Designing a minibinder against a Mycolicibacter DUF3168 domain-containing protein

Target, the DUF3168 domain-containing protein from Mycolicibacter: MSVIGSAVDPLLATKVYLDAQLAERDKGIHIGVSAPEGKPDRYILLTYGGNIFDKSHPNRFTTEHLVDVIVYDKDAVQVGLTTHLILALMLSVANTPVDTIQGRTHLLAGRPDFGPVDYPDPDVPLFGRRMGVRLLMSNSIL

Starting minibinder: SNPPLEPIAEILRNYDPSIPVLKELLDIVRDIKKRKDLSPEDKSKADALDFTLILYIKRKEEEENQ

The predicted pose of the binder on its target:
């Protein structure tokens, strides 16, 4: 159950948005909070970067969040292309509605926080890149 | 037969299930995802439930380790 007057989880909102945007562009790519099972060739991880509340906005349901995106791919060129596509999609939000099982929210704006930077992991035999996006959200009541 | 995805979503919206219950629900969702004739709608819903269940399990595990 969400907190009264509170947000849809920013990682869930991001997942739902990116799944919808990638349905025609990169069908079936795994976007999760953990790696898929088996020996995946490519996937995207979402993790929290922290919370920033934008107190300059008068409505009390507007919140700002740092969302980190990690892209892994066996192909070094593809990891870069996918990373830039995801960044472009997240920076393109403009009052974009997202419907989740936690309720409806709007992705109001996206701005770069950091990266993309190389993000190798000795336990992941794939090329990796990591970036942060500053995501402004508002909740709506369904 | 219709997969029971909406009852699982209702549990997550209306109750605060324990970690063992969340893990049982995740197993059910993953079994549903193995069905080869899922509609695109049901596949998308099952994938979203999988994501949400993992997120809730991770959050509860962090709270218990506080």
């Amino acid at each position: 159950m969400s907190v009264i007057g509170s947000a849809v989880d920013p990682l869930l909102a991001t997942k739902v948005y990116l799944d919808a945007q990638l349905a025609e562009r990169d069908k079936g790519i795994h976007i999760g909070v953990s790696a898929p099972e088996g020996k995946p060739d490519r996937y995207i991880l979402l993790t929290y970067g922290g919370n920033i509340f934008d107190k300059s906005h008068p409505n009390r349901f507007t919140t700002e969040h740092l969302v980190d995106v990690i892209v892994y791919d066996k192909d070094a060129v593809q990891v870069g292309l996918t990373t830039h596509l995801i960044l472009a999609l997240m920076l393109s939000v403009a009052n974009t509605p997202v419907d989740t099982i936690q309720g409806r929210t709007h992705l109001l704006a996206g701005r770069p926080d950091f990266g993309p930077v190389d993000y190798p992991d000795p336990d992941v035999p794939l090329f990796g890149r990591r970036m942060g996006v500053r995501l402004l959200m508002s909740n709506s009541i369904l | 037969s219709n997969p029971p995805l909406e009852p699982i979503a209702e549990i997550l919206r209306n109750y605060d299930p324990s970690i063992p219950v969340l893990k049982e629900l995740l197993d059910i969702v993953r079994d549903i995802k193995k069905r080869k004739d899922l509609s695109p709608e049901d596949k998308s819903k099952a994938d979203a439930l999988d994501f949400t269940l993992i997120l809730y399990i991770k959050r509860k595990e962090e709270e218990e380790n506080q």

All structures, and all judgments of whether a mutation strengthened, weakened or preserved binding, were computed rather than measured.

1. The starting design was the first template, meaning the best design so far. F51Y changed Phe51 in binder helix 3, which nestled among target Leu11, Leu12, Lys15, Ile31, Gly32, Val33 and Leu46. The mutation was predicted to render the binder less potent than the template, and was dropped. No reliable binding pose emerged. An added hydroxyl is probably costly to bury in this largely nonpolar pocket.

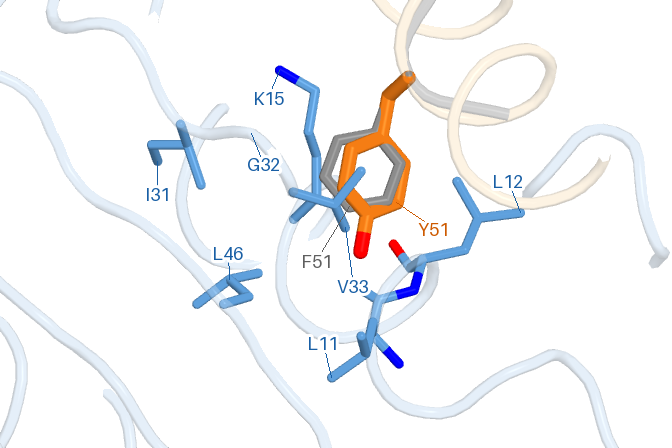
F51Y laid onto the template's pose, with the old side chain gray, the new one orange, and target residues including Leu11, Ile31 and Leu46 blue. These views use one predicted model apiece and draw its polar contacts as dashes; the discussion ignores those that don't recur across predictions.

2. F51K and Y56S replaced the same phenylalanine and binder Tyr56, which hydrogen-bonded to target Gln102. The result was a predicted affinity loss, and the template stayed. The variant could not be placed with confidence. Burying a charged lysine was a likely penalty, although the shorter residue at 56 may have contributed.

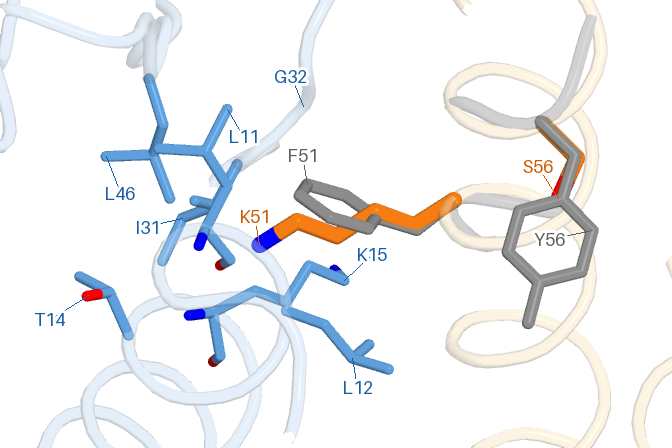
F51K and Y56S laid onto the template's pose, with target Leu11, Leu12, Lys15 and Ile31.

3. I54V and L55I altered neighbors in helix 3: Ile54 lay against target Val33, and Leu55 against target Asp9 and Tyr48. Introduced together, they were a predicted setback for binding and were discarded. The model gave no dependable arrangement. Both mutations preserved nonpolar character, so size or branching may have mattered at one or both sites.

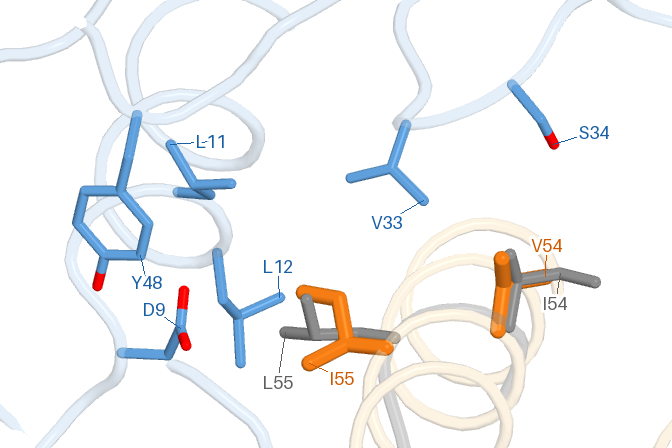
I54V and L55I with target Asp9, Val33, Ser34 and Tyr48.

4. R13K and F51N changed Arg13 in helix 1, which grazed target Ile101, and the pocket-filling Phe51. Computed affinity decreased relative to the template, which was retained. The binding mode was uncertain. Asparagine, small and polar, seems a poor substitute for a buried ring, but its effect was not isolated.

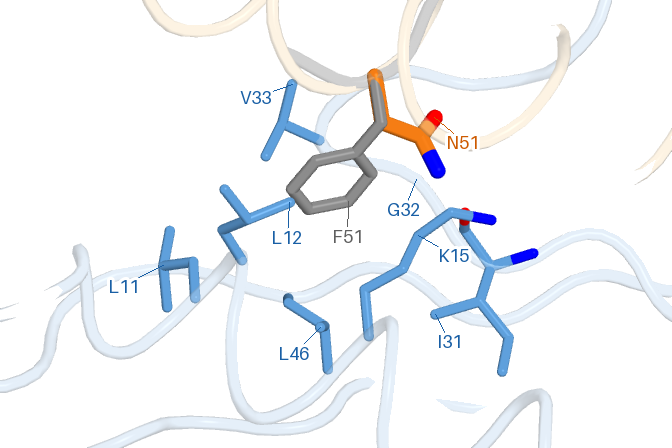
F51N laid onto the template's pose, among target Leu11, Leu12, Ile31 and Val33.

5. F51V, T52L, I54L and K58E all fell in helix 3. Phe51 occupied the pocket, Thr52 rested on target Ile101, and Ile54 and Lys58 met target Val33. Predicted binding went down, and none was kept. No trustworthy complex was obtained. Valine may have underfilled the pocket, though any of the mutations could have contributed.

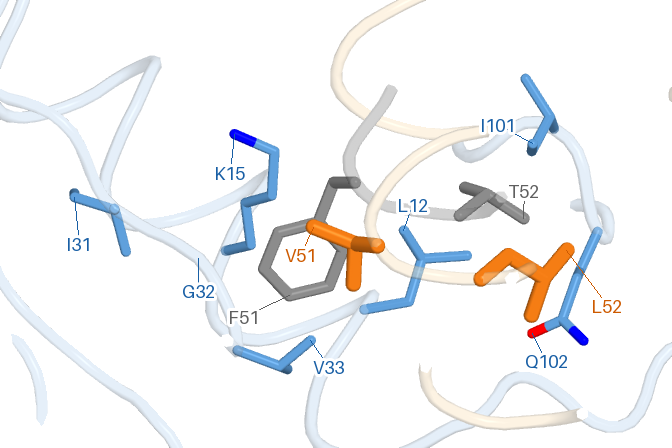
F51V and T52L with target Leu12, Lys15, Val33 and Ile101.

6. R30Q and F51Y changed Arg30 in helix 2, which formed a salt bridge with target Glu37, along with Phe51 in the pocket. The modelled interaction suffered, so the template stood. The new contacts could not be established. Since F51Y had been unfavorable alone, this variant said little about the value of the salt bridge.

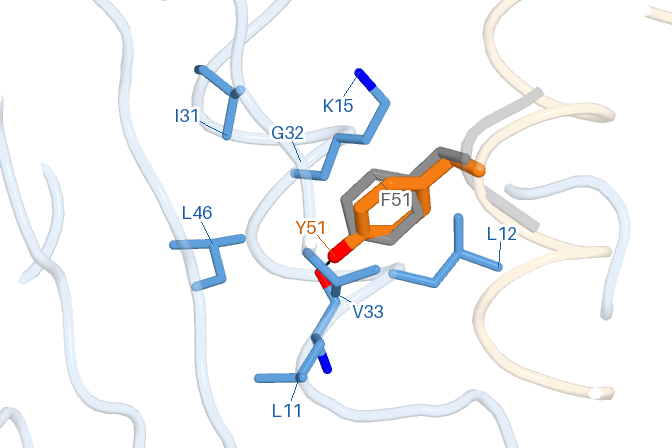
F51Y with target Leu11, Lys15, Ile31 and Leu46.

7. L12W, D47N, T52Q and Y56T came together. Binder Leu12 brushed target Ile101, Thr52 leaned on it, and Tyr56 bonded to target Gln102. Binder Asp47 paired with target Lys15 while lying near the like-charged Asp19. The set was expected to make the binder less potent and was dropped. No convincing pose was found. Keeping Phe51 was apparently insufficient when the surrounding residues changed.

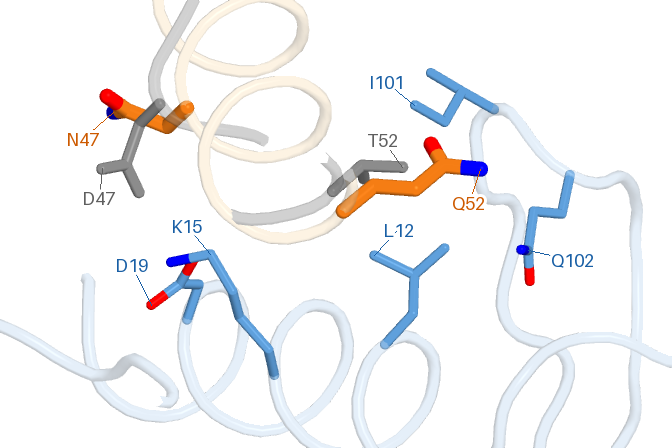
D47N and T52Q with target Lys15, Asp19, Ile101 and Gln102.

8. R13E and L55M replaced Arg13, in slight contact with target Ile101, and Leu55, which met target Asp9 and Tyr48. Predicted affinity was near parity, and the template was unchanged. Glu13 grazed target Ser6, Met55 lay against target Asp9, Leu11 and Val33, and binder Lys58 gained a hydrogen bond to the Val33 backbone. Flexible methionine plausibly traded one set of contacts for a comparable one.

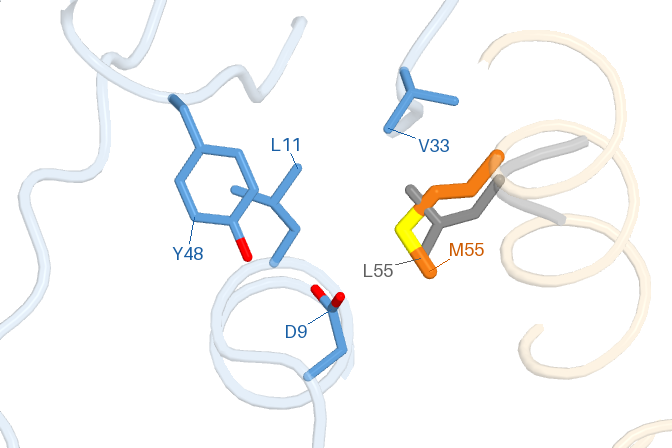
L55M with target Asp9, Leu11, Val33 and Tyr48.

9. L12V, D47E, F51Q and I54T altered, respectively, the light touch on target Ile101, the salt bridge to target Lys15, the pocket residue and a contact with target Val33. Together they were a computed setback for binding and were not adopted. The binder's position was unresolved. A polar glutamine in the pocket was a plausible cause, inseparable here from the others.

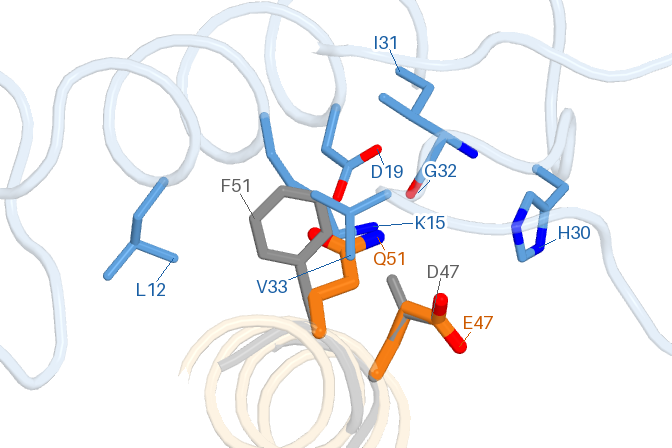
F51Q and D47E laid onto the template's pose, with target Lys15, Asp19, Ile31 and Val33.

10. I54D replaced only Ile54, which rested against target Val33. Predicted affinity increased relative to the template, and this variant became the new template. Asp54 still touched Val33 and added hydrogen bonds to the backbone and side chain of target Ser34, to which binder Lys58 now also bonded. A short carboxylate probably suited this loop because it could engage polar groups that isoleucine could not.

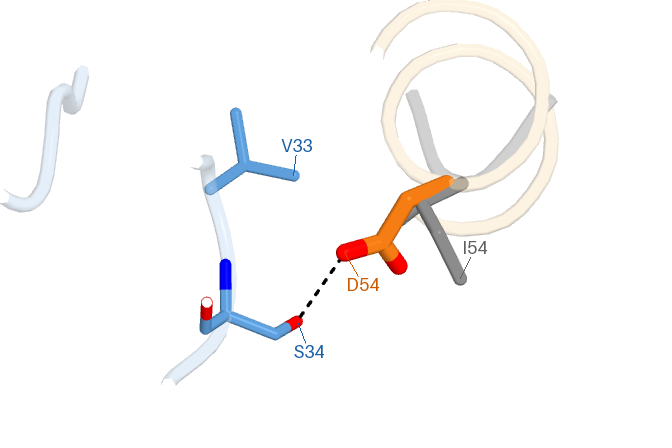
I54D with target Val33 and Ser34.

11. L12G, R13V, D54F and R59H were made on a template in which Leu12 and Arg13 both pressed on target Ile101, Asp54 engaged target Val33 and Ser34, and Arg59 formed a salt bridge with target Asp9. Predicted binding went down sharply, and all were discarded. No reliable complex emerged. Phenylalanine cannot reproduce aspartate's hydrogen bonds, histidine is mostly uncharged, and glycine tends to destabilize helices, so several penalties may have combined.

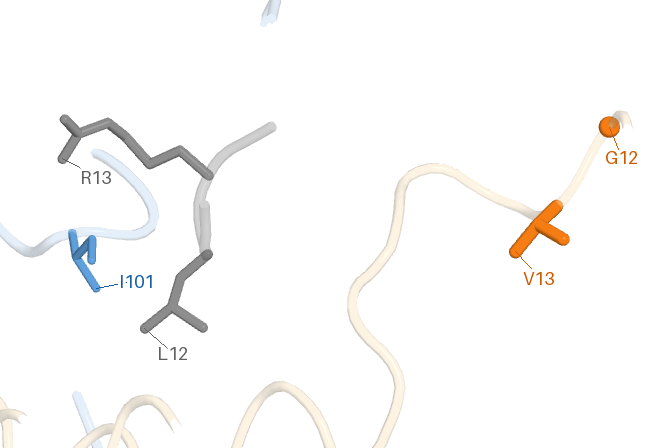
L12G and R13V laid onto the template's pose, beside target Ile101.

12. F51M exchanged the ring in the target's pocket for a flexible nonpolar chain. The predicted interaction suffered, and Phe51 was retained. Met51 reached target Leu11, Lys15 and Gly32 but no longer Leu12, Ile31, Val33 or Leu46. At target Ile101, binder Ala9 took over from Leu12 and Arg13. The pocket seemed to need the ring's breadth as well as its hydrophobicity.

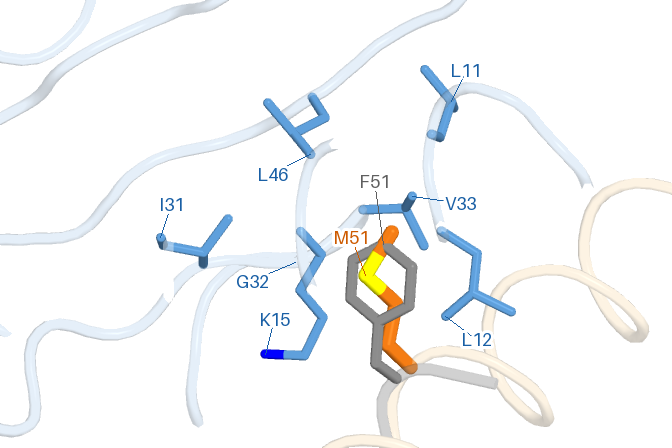
F51M with target Leu11, Leu12, Lys15, Gly32 and Leu46.

13. L12H and R13K changed the helix 1 residues that lay against target Ile101. The pair was predicted to leave the binder less potent than the template and was set aside. Neither new residue held a steady target contact, although binder Leu55 gained one with target Val33. Reduced coverage of Ile101 may explain the loss, but neither mutation was tested alone.

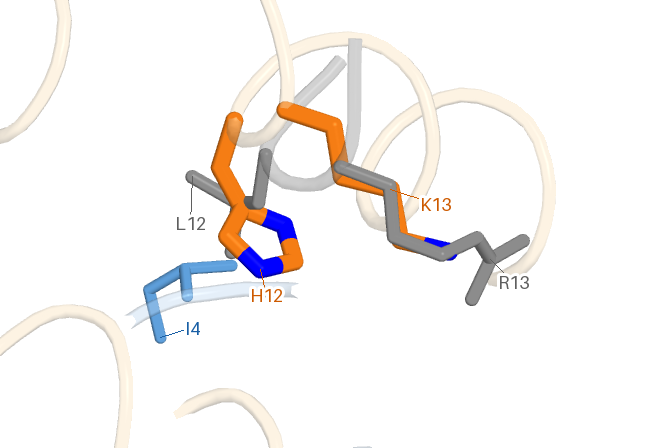
L12H and R13K with target Ile4, the template binder laid onto the variant's pose.

14. A9Y, K33M, A48L and K58Q spanned all three helices. Ala9 only skimmed target Ile101, Lys33 and Ala48 had no steady partners, and Lys58 touched target Val33 and bonded to Ser34. The result was a large predicted affinity gain, and the variant became the template. Tyr9 lay against Ile101, from which binder Arg13 and Thr52 eased away. Leu48 lightly touched target Leu12, Lys15 and Val16, Gln58 met Val33 and hydrogen-bonded to its backbone, and Met33 made no lasting contact. Larger side chains at 9 and 48 may have covered nonpolar surface better, but the credit belonged to the whole set.

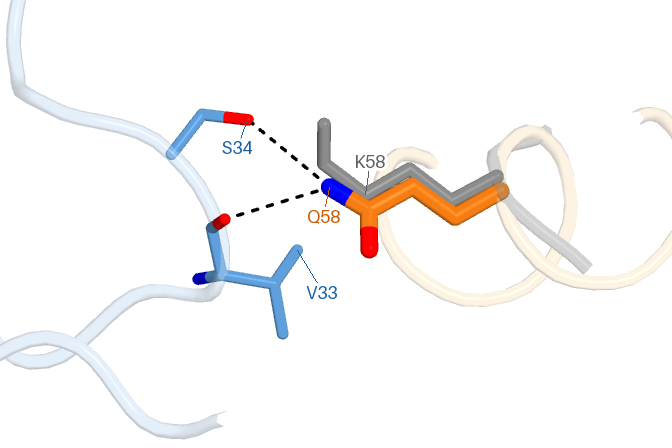
K58Q with target Val33 and Ser34.

15. R13K and T52V changed residues that now only brushed the target, Arg13 at Ile101 and Thr52 at Leu12 and Ile101. Introduced together, they were a predicted improvement for binding and entered the template. Lys13 and Val52 both settled against Ile101, while binder Leu12 lost its packing there. Exchanging threonine's hydroxyl for a methyl plausibly suited this nonpolar partner. R13K had also appeared in weaker variants, so its own contribution remained unclear.

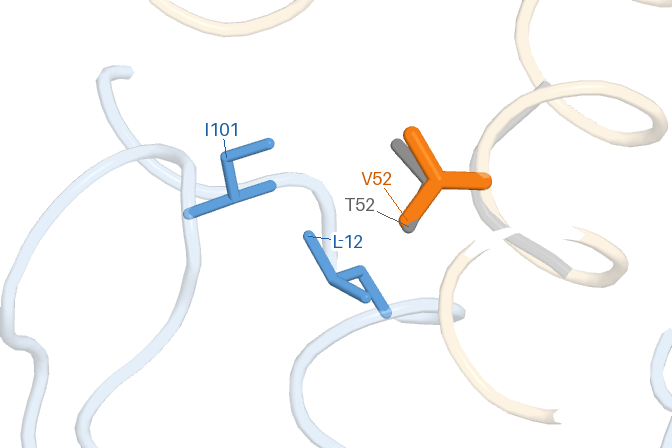
T52V with target Leu12 and Ile101.

16. D54E, L55I, Y56H and R59N altered helix 3. Asp54 engaged target Val33 and Ser34, Leu55 lay on target Asp9 and Leu11, Tyr56 bonded to target Gln102, and Arg59 paired with Asp9. Computed affinity decreased greatly relative to the template, which was kept. Glu54 preserved its partners, but Ile55 held only Asp9, and His56 and Asn59 had no steady contacts. Binder Lys13 also lost target Ile101, and Phe51 lost target Ile31. These losses apparently outweighed a new bond from binder Tyr9 to the Ile101 backbone and closer packing of Leu48 against target Lys15 and Ile101.

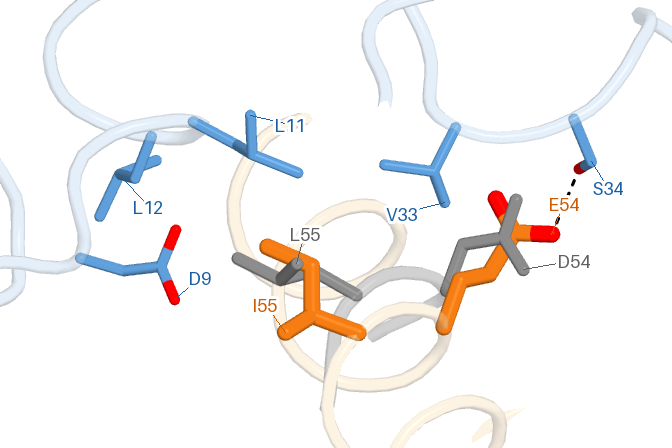
D54E and L55I with target Asp9, Leu11, Val33 and Ser34.

17. F51R replaced the phenylalanine lodged between the target's Leu11 to Lys15 helix and its Ile31 to Val33 loop. Predicted binding went down steeply, and the template stood. The variant could not be positioned reliably. Arginine's charged group probably paid heavily for leaving water to enter nonpolar surroundings, and target Lys15 may have repelled it.

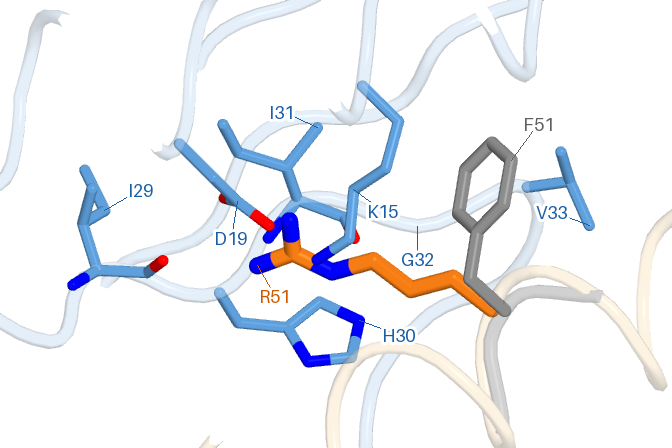
F51R laid onto the template's pose, with target Lys15, Asp19, Ile31 and Val33.

18. K13L, D47E, F51Y and R59Q changed Lys13, which rested on target Ile101, Phe51 in the pocket, and Asp47 and Arg59, the salt-bridge partners of target Lys15 and Asp9. The modelled interaction suffered severely, and none was adopted. No credible pose was available to explain the result. F51Y was already unfavorable alone, and removing the charge at 59 may have compounded it.

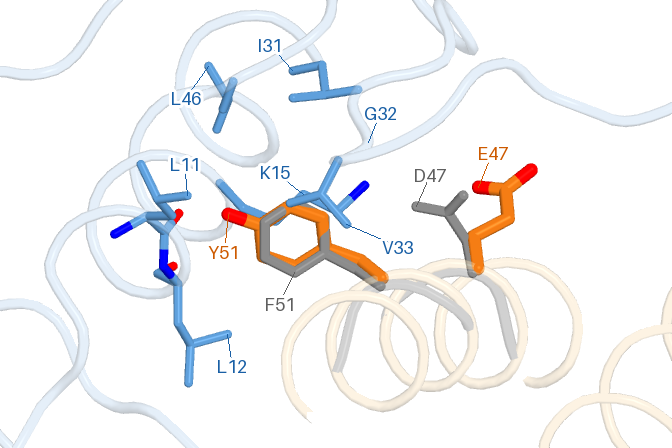
F51Y and D47E laid onto the template's pose, with target Leu11, Leu12, Lys15 and Ile31.

The best design overall was variant 15, which carried A9Y, R13K, K33M, A48L, T52V, I54D and K58Q. It was predicted to bind far better than the starting design, and its interface was modelled with confidence.

Final minibinder: SNPPLEPIYEILKNYDPSIPVLKELLDIVRDIMKRKDLSPEDKSKADLLDFVLDLYIQRKEEEENQ

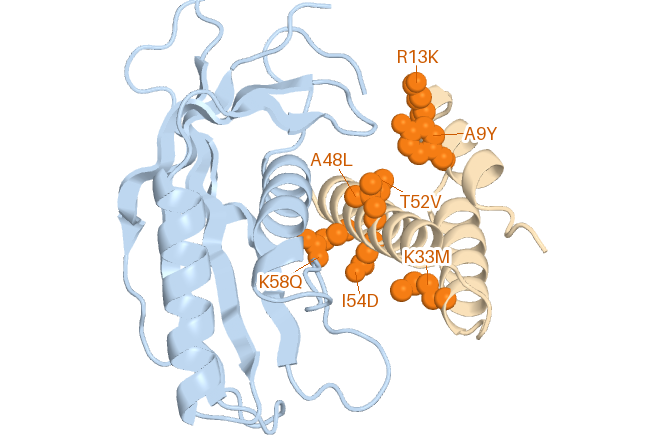
The whole final complex, with the target pale blue, the binder pale orange, and side chains that differ from the start as orange spheres.

The predictions favored a binder anchored through helix 3, with phenylalanine at position 51 filling the pocket formed by target Leu11, Leu12, Lys15, Ile31, Gly32, Val33 and Leu46. Tyrosine, methionine and arginine each lowered predicted binding alone, and every combination that removed Phe51 also fared worse.

Beside the pocket, they favored aspartate at binder position 54, hydrogen-bonded to target Ser34, the only gain traced to a single mutation. Glutamine at 58 sat against the neighboring Val33. Position 55 accommodated leucine or, in one paired change, methionine, whereas both variants with isoleucine there were predicted to be weaker. In the best design, target Ile101 was covered by the binder's aromatic Tyr9, long Lys13 and small nonpolar Val52, although these arrived in groups, as did Met33 and Leu48.

Around this core, the favored design kept complementary polar partners: binder Arg30, Asp47 and Arg59 opposite target Glu37, Lys15 and Asp9, and binder Tyr56 bonded to target Gln102. None was varied alone, so their individual worth remained uncertain. On the whole, the predictions argued against replacing Phe51, uncovering target Ile101, or giving up several of these polar contacts at once.